The binder covered a largely helical surface of a bacterial alkylhydroperoxidase, where aromatic, aliphatic and sulfur-containing side chains lay among charged and polar ones. All structures and binding outcomes here were predicted by computation, not measured.

Target sequence: MSYISKIDLSTAPQEVRAAVDNHLAQGYQLTNEKLTLLHNVTAFHTLEESSYELDRELQRLIGKRAADFYEYAISLQNDCLVCSAYFSRLLEKNHIDFATFDFTDDERLLIEYGRAIARDPKHVPEDLMRLMQQTFTEEQLVVITTMGVFMIANNYFNDILNVDPAPVQE

Starting binder, 72 residues: GYSEELLRAISRQALAFYAAEARSGGPDSPRAARRLRTFDVDNPADIDRFFDDLEDYAAENGLEVLMRFLRQ

Folding the sequences together gives this model.
């Protein structure tokens, strides 16, 4: 049972309805998390919508494939069965065995980093941080870390408030 | 094959995904409504089609957006 009710869009303030209309117009869908966040438009924009620009910036800085592997590594740490199945299916379609796949050195490092920060951000190994500093510029590291933090924060929000993954009928 | 736990998760997520798409009013809304009515997790072709639809969604909206949806 979720600790916060989903906002009722039929009675929501105009500011909330406008934010929803804009979000849908961009081709995005509503989820229970979004309906929980929409009790406050600033919270919704900050945690959910700002991540679109951040993901685009990450892809620009490190490339789409590296960004995808990094994001998958974080997702796997958060016990998402369908995320894991999606990733495994993509690898199989491309005839890639994840255990033996020839990731670039940057990709291996990003995968390791994503797993480490998702598992225990207070205890990221020092040698891993040094390798990240040697491999990526400060601008790249900031965006890599910020994207990972947003994914983890999203998971914390859902876990803390026990957000129901199933869609809710209005 | 997929475990029973994974099949239940796929069934739940496919229904949620297609319901959300059907409600969106976008160009994929009619297709999503049809798939919502007919999705059968015991049919491997339906599972393949679901994952193909997820690839299209990620291509249009970004992988992070898809991952957030799937974690719901």
């Amino acid at each position: 049972m979720s600790y916060i009710s989903k906002i009722d869009l039929s009675t929501a303030p105009q500011e909330v309805r406008a934010a929803v209309d804009n979000h849908l117009a961009q081709g995005y869908q509503l989820t229970n998390e979004k309906l929980t966040l929409l009790h406050n438009v600033t919270a919704f924009h900050t945690l959910e919508e700002s991540s679109y620009e951040l993901d685009r910036e990450l892809q620009r800085l490190i490339g789409k494939r590296a960004a995808d592997f990094y994001e998958y590594a974080i997702s796997l740490q958060n016990d998402c069965l369908v995320c894991s199945a999606y990733f495994s299916r993509l690898l199989e379609k491309n005839h890639i065995d994840f255990a033996t796949f020839d990731f670039t050195d940057d990709e291996r490092l990003l995968i390791e980093y994503g797993r480490a920060i998702a598992r225990d951000p207070k205890h990221v190994p020092e040698d891993l941080m040094r390798l990240m500093q040697q491999t990526f510029t400060e601008e790249q590291l900031v965006v890599i870390t910020t994207m990972g933090v947003f994914m983890i924060a999203n998971n914390y929000f859902n876990d803390i408030l026990n957000v129901d993954p199933a869609p809710v009928q209005e | 094959g997929y475990s029973e736990e994974l099949l239940r998760a796929i069934s739940r997520q496919a229904l949620a995904f297609y319901a959300a798409e059907a409600r969106s009013g976008g160009p994929d809304s009619p297709r999503a409504a049809r798939r919502l009515r007919t999705f059968d997790v015991d049919n491997p072709a339906d599972i393949d089609r679901f994952f193909d639809d997820l690839e299209d969604y990620a291509a249009e909206n970004g992988l992070e957006v898809l991952m957030r949806f799937l974690r719901q």

The binder's helix 4 ran across target Y52, Y72, C83 and M151. Its helix 3 covered target Y86 and paired acidic side chains with R89 and K93, while helix 1 reached target L81 and V82. Each round applied several swaps to the baseline, the best design so far.

## Round 1: L6Y, R12Q, N61D, R68M

Binder L6 touched target L81 and A85, R12 met target P165, and N61 grazed target G27 and Y28. Binder R68 formed a salt bridge with target E48.

In the computational screen, these swaps were predicted to weaken binding, and they were dropped. The variant could not be placed reliably, so no contacts explained the loss.

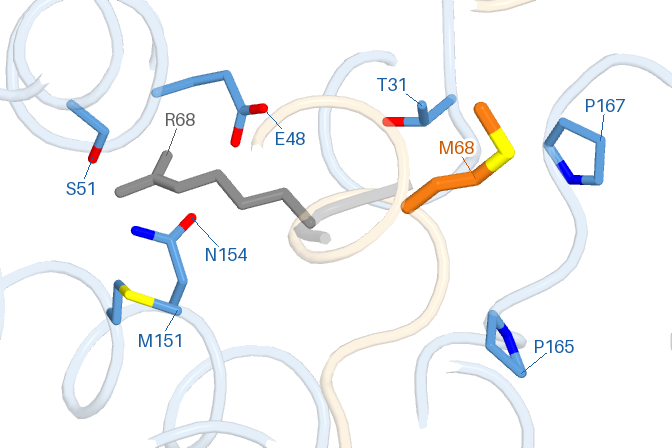
R68M is shown near target E48, S51 and N154, with the old side chain gray, the new one orange and target residues blue. Here and below, any dashes link polar atoms that lie close in one sampled model; the text counts only contacts that most of the models share.

## Round 2: V65F, L66M

In binder helix 4, V65 rested against target Y28 and Y52, and L66 against target Y86.

The computed verdict was reduced binding, so the baseline stood. No dependable pose emerged. Phenylalanine may have been too bulky beside the two tyrosines, but its effect was inseparable from the methionine's.

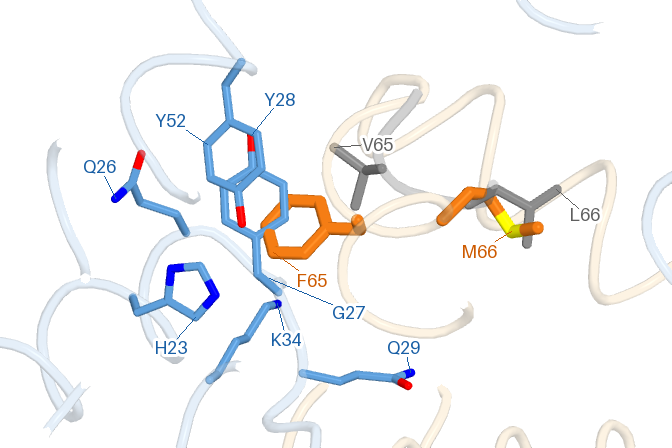
V65F and L66M are overlaid on the earlier pose near target Y28, Q29 and Y52.

## Round 3: E21K, L54Y, A58R, L63G

Binder E21 brushed target Q29. Binder L54 and, more faintly, A58 touched target Y86, while L63 met target D68 and Y72.

With these swaps, predicted affinity worsened sharply, and none was kept. The binder's position was uncertain. Glycine, which makes a backbone more flexible, might have loosened helix 4.

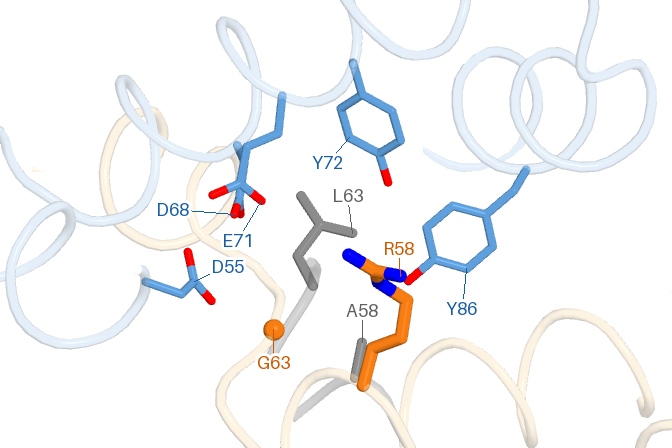
L63G and A58R are overlaid on the earlier pose near target D68, Y72 and Y86.

## Round 4: L6Y, L70D

Binder L6 lay against target L81 and A85, and binder L70 against target V82 and C83.

For this binder, the pair was predicted to hinder binding greatly and was discarded. There was no reliable structure to inspect, but burying a charged aspartate against nonpolar side chains would plausibly have been costly.

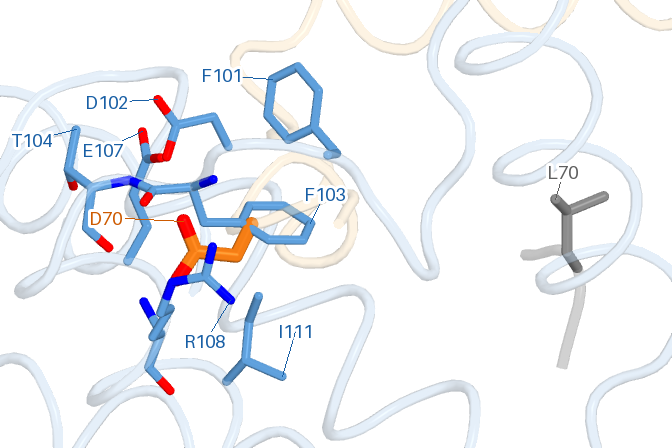
L70D is overlaid on the earlier pose, with target F101, F103 and E107 drawn.

## Round 5: L66F, R68S, Q72Y

Binder L66 touched target Y86, and R68 paired with target E48. The binder's terminal Q72 contacted target T31, E33 and P165.

Modelled association was strongly disfavored relative to the baseline, which was retained. Without a trustworthy pose, the cause remained open.

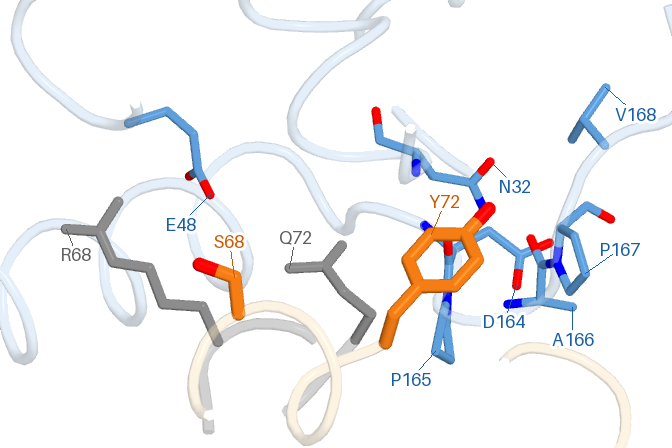
Q72Y and R68S are overlaid on the earlier pose near target N32, E48 and P165.

## Round 6: L63A, V65A, R71N

Binder L63 met target D68 and Y72, and V65 met target Y28 and Y52. Binder R71 hydrogen-bonded to target S75 and N155.

The screen predicted stronger binding, and all three swaps entered the baseline. Binder A63 kept both partners, A65 retained target Y52, and N71 hydrogen-bonded to target S75 and N78. Elsewhere, binder R23 gained hydrogen bonds to target L30 and N32, while binder D48 lost its salt bridge to target R89. Smaller side chains may have let helix 4 settle more comfortably, with the alanines supporting its helical shape.

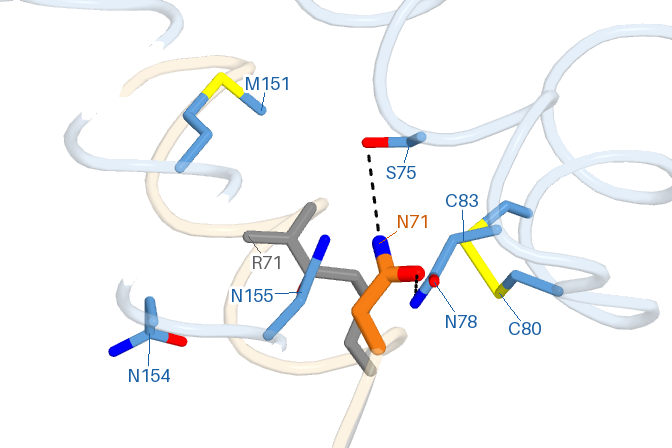
R71N is shown with target S75, N78, C80 and N155.

## Round 7: L6K, E21D, F51Y

Binder L6 touched target L81, V82 and A85, and E21 skimmed target Q29. Binder F51 sat against target A85, Y86 and R89.

The predicted verdict was greatly reduced binding, and the swaps were set aside. The pose was unresolved, though added charge at position 6 or a hydroxyl at 51 may have suited this largely nonpolar patch poorly.

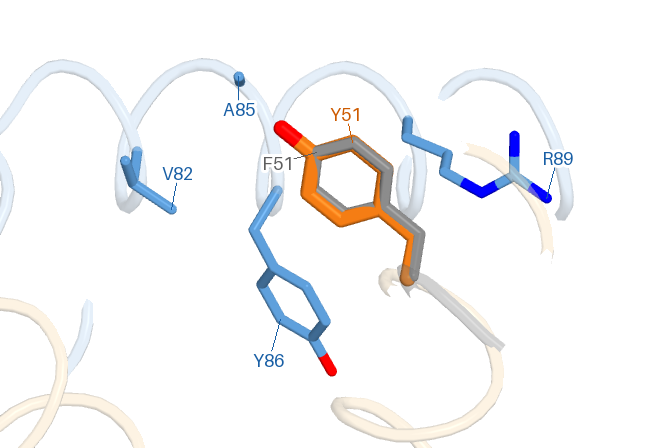
F51Y is shown with target V82, A85, Y86 and R89.

## Round 8: A20F, L54V

Binder A20 made glancing contact with target L30 and T31, while binder L54 leaned on target Y86.

Computed affinity fell steeply, leaving the baseline in place. No convincing placement was found. Phenylalanine might have crowded the target loop, or the shorter valine might have covered the tyrosine less well.

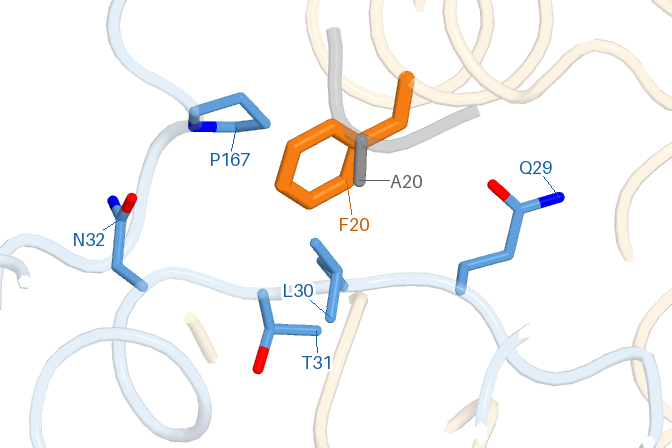
A20F is shown with target Q29, L30 and T31.

## Round 9: E21M, E64W, R68N, Q72M

Binder E21 grazed target Q29, and E64 lay against target M147 and M151, close to the like-charged target D55. Binder R68 paired with target E48, and Q72 hydrogen-bonded to the backbone of target E33.

This set was predicted to help binding and was carried forward whole. Binder W64 kept the methionine contacts and a backbone hydrogen bond to target E71, while adding target S51, Y52 and N154. Binder N68 hydrogen-bonded to target E48 and Y52, M72 touched target T31 and E33, and M21 remained peripheral. Binder D48 regained its salt bridge, but R23 lost its hydrogen bonds.

Tryptophan plausibly relieved charge repulsion and filled a partly nonpolar site, although no swap was tested alone. The arginine salt bridge at position 68 appeared dispensable in this combination.

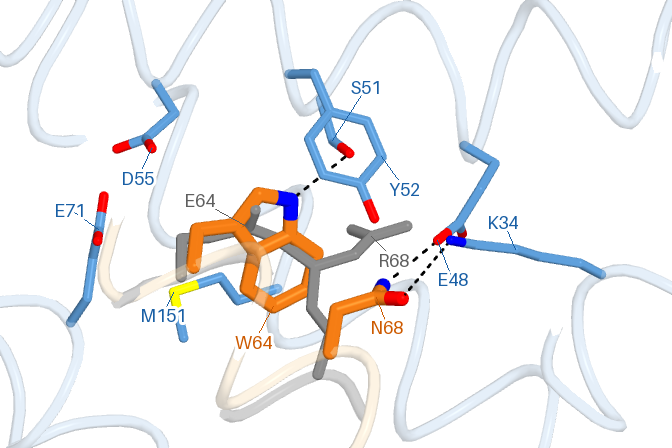
E64W and R68N are shown with target E48, S51, Y52, D55 and M151.

## Round 10: L6M, I10H, L66A

Binder L6 contacted target L81 and A85, I10 just reached target V82, and L66 met target Y86.

Association was predicted to be far less favorable than for the baseline, so the variant was dropped. Binder H10 rested against target V82, but M6 only brushed target L81 and A66 had no lasting contact. Thinner hydrophobic coverage probably outweighed the histidine's gain.

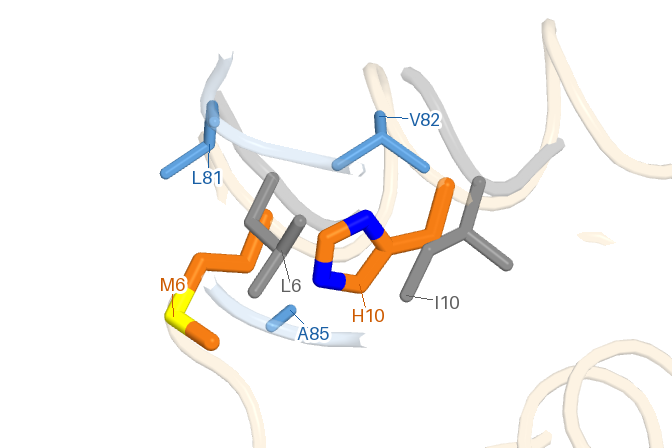
L6M and I10H are shown with target L81, V82 and A85.

## Round 11: A9V, F51H, E55K, A65S

Binder A9 skimmed target V82, F51 covered target A85, Y86 and R89, and A65 touched target Y28. Binder E55 formed a salt bridge with target K93.

In the screen, these swaps were predicted to weaken binding severely, and none survived. The complex could not be modelled with confidence. Lysine facing the target's basic R89 and K93 was one likely liability, and the more polar ring at position 51 another.

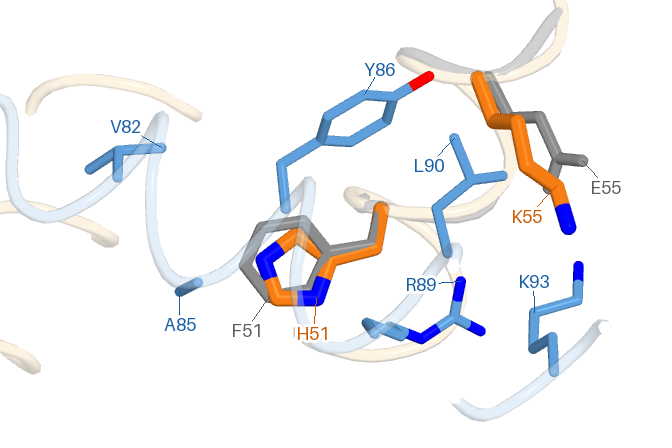
F51H and E55K are overlaid on the earlier pose near target Y86, R89 and K93.

## Round 12: F51Y, L54I

Binder F51 and L54 both touched target Y86, with F51 also meeting target A85 and R89.

The modelled verdict was reduced binding, and the baseline held. Both new residues kept the same partners, so local contacts did not explain the result. Lost contacts from binder A20 to target Q29 and binder A65 to target Y28 suggested a shift in seating.

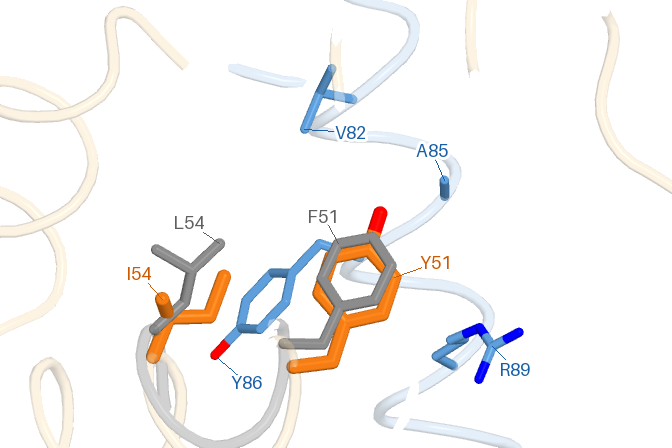
F51Y and L54I are shown with target A85, Y86 and R89.

## Round 13: R23L, W64R

Binder R23 had no persistent partner in this baseline, whereas W64 nestled among target S51, Y52, D55, M147, M151 and N154.

Predicted affinity worsened, and both swaps were rejected. Binder L23 made no stable contact. Binder R64 preserved the hydrogen bonds but no longer fitted closely against target S51 and N154. A broad ring may have suited this site better than a flexible cation, although losing R23 could also have mattered.

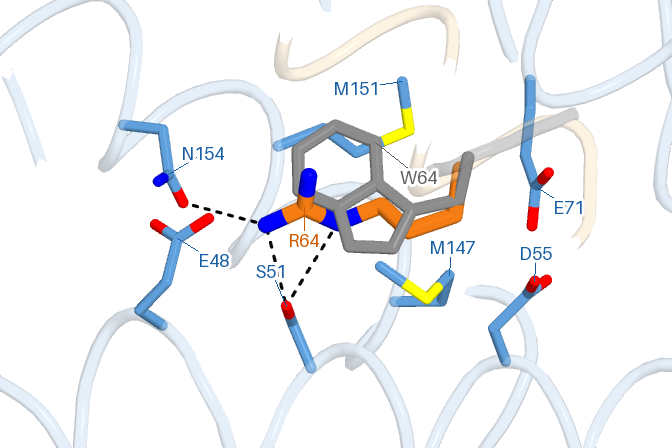
W64R is shown with target S51, D55, M147 and M151.

## Round 14: L54V, A58L

Binder L54 rested on target Y86, and A58 lay at the fringe of target K64, Y72 and Y86.

The pair was expected to hinder binding substantially and was not adopted. Its pose remained uncertain. Valine at 54 had now accompanied two large losses, perhaps because it favors helices less than leucine, but each time another swap was present.

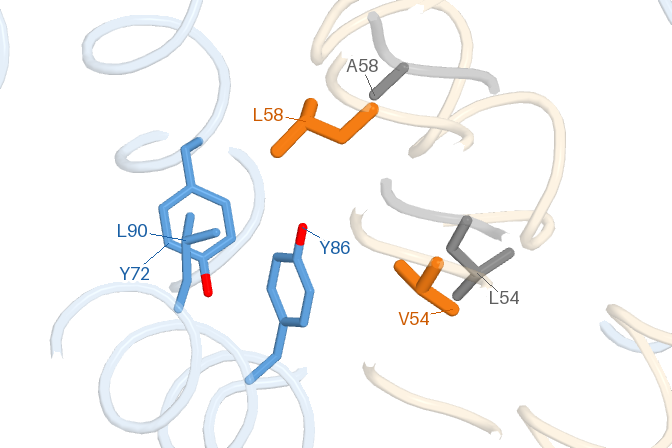
A58L and L54V are shown with target Y72, Y86 and L90.

## Round 15: R8E, L15R

Neither R8 nor L15, both in binder helix 1, touched the target consistently.

Modelled association was favored over the baseline, and both swaps were kept. The new residues also lacked stable target contacts. Binder R23 regained hydrogen bonds to target L30 and N32, while binder Q13, A16 and A20 lost contacts. Any benefit was presumably indirect, perhaps through the stability or position of helix 1.

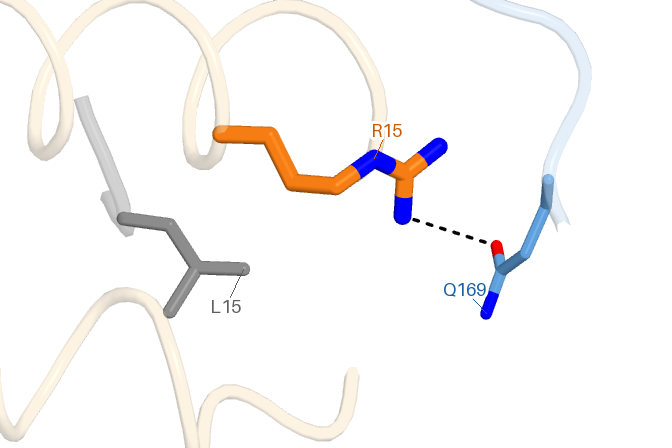
L15R is shown with target Q169.

## What the target favored

The best design combined the swaps of rounds 6, 9 and 15 and was predicted to bind far better than the start.

Final binder: GYSEELLEAISRQARAFYAAMARSGGPDSPRAARRLRTFDVDNPADIDRFFDDLEDYAAENGAWALMNFLNM

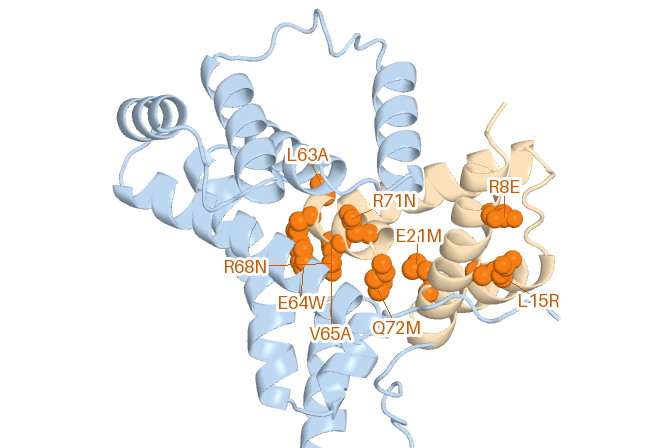
The final complex is shown with the target pale blue, the binder pale orange and side chains that differ from the start as orange spheres.

The predictions favored hydrophobic side chains at binder L6, F51, L54, L66, M67 and L70, covering the target helix from L81 to Y86. Beside them, acidic binder D48, D52 and E55 complemented target R89 and K93. In helix 4, they favored alanines at 63 and 65, a large aromatic at 64 against target Y52, M147 and M151, and short polar residues at 68 and 71, which finally hydrogen-bonded to target E33 and S75, respectively. At the edges, binder M21 and R23 engaged the target stretch from Q29 to L35, and binder M72 met target N158, V163 and D164.

The predictions argued against charges on the hydrophobic patch, charge reversal at binder 55, glycine in helix 4, and even conservative changes at binder 6, 51, 54 and 66. Because every swap came with others, these preferences were firmer for combinations than for single residues.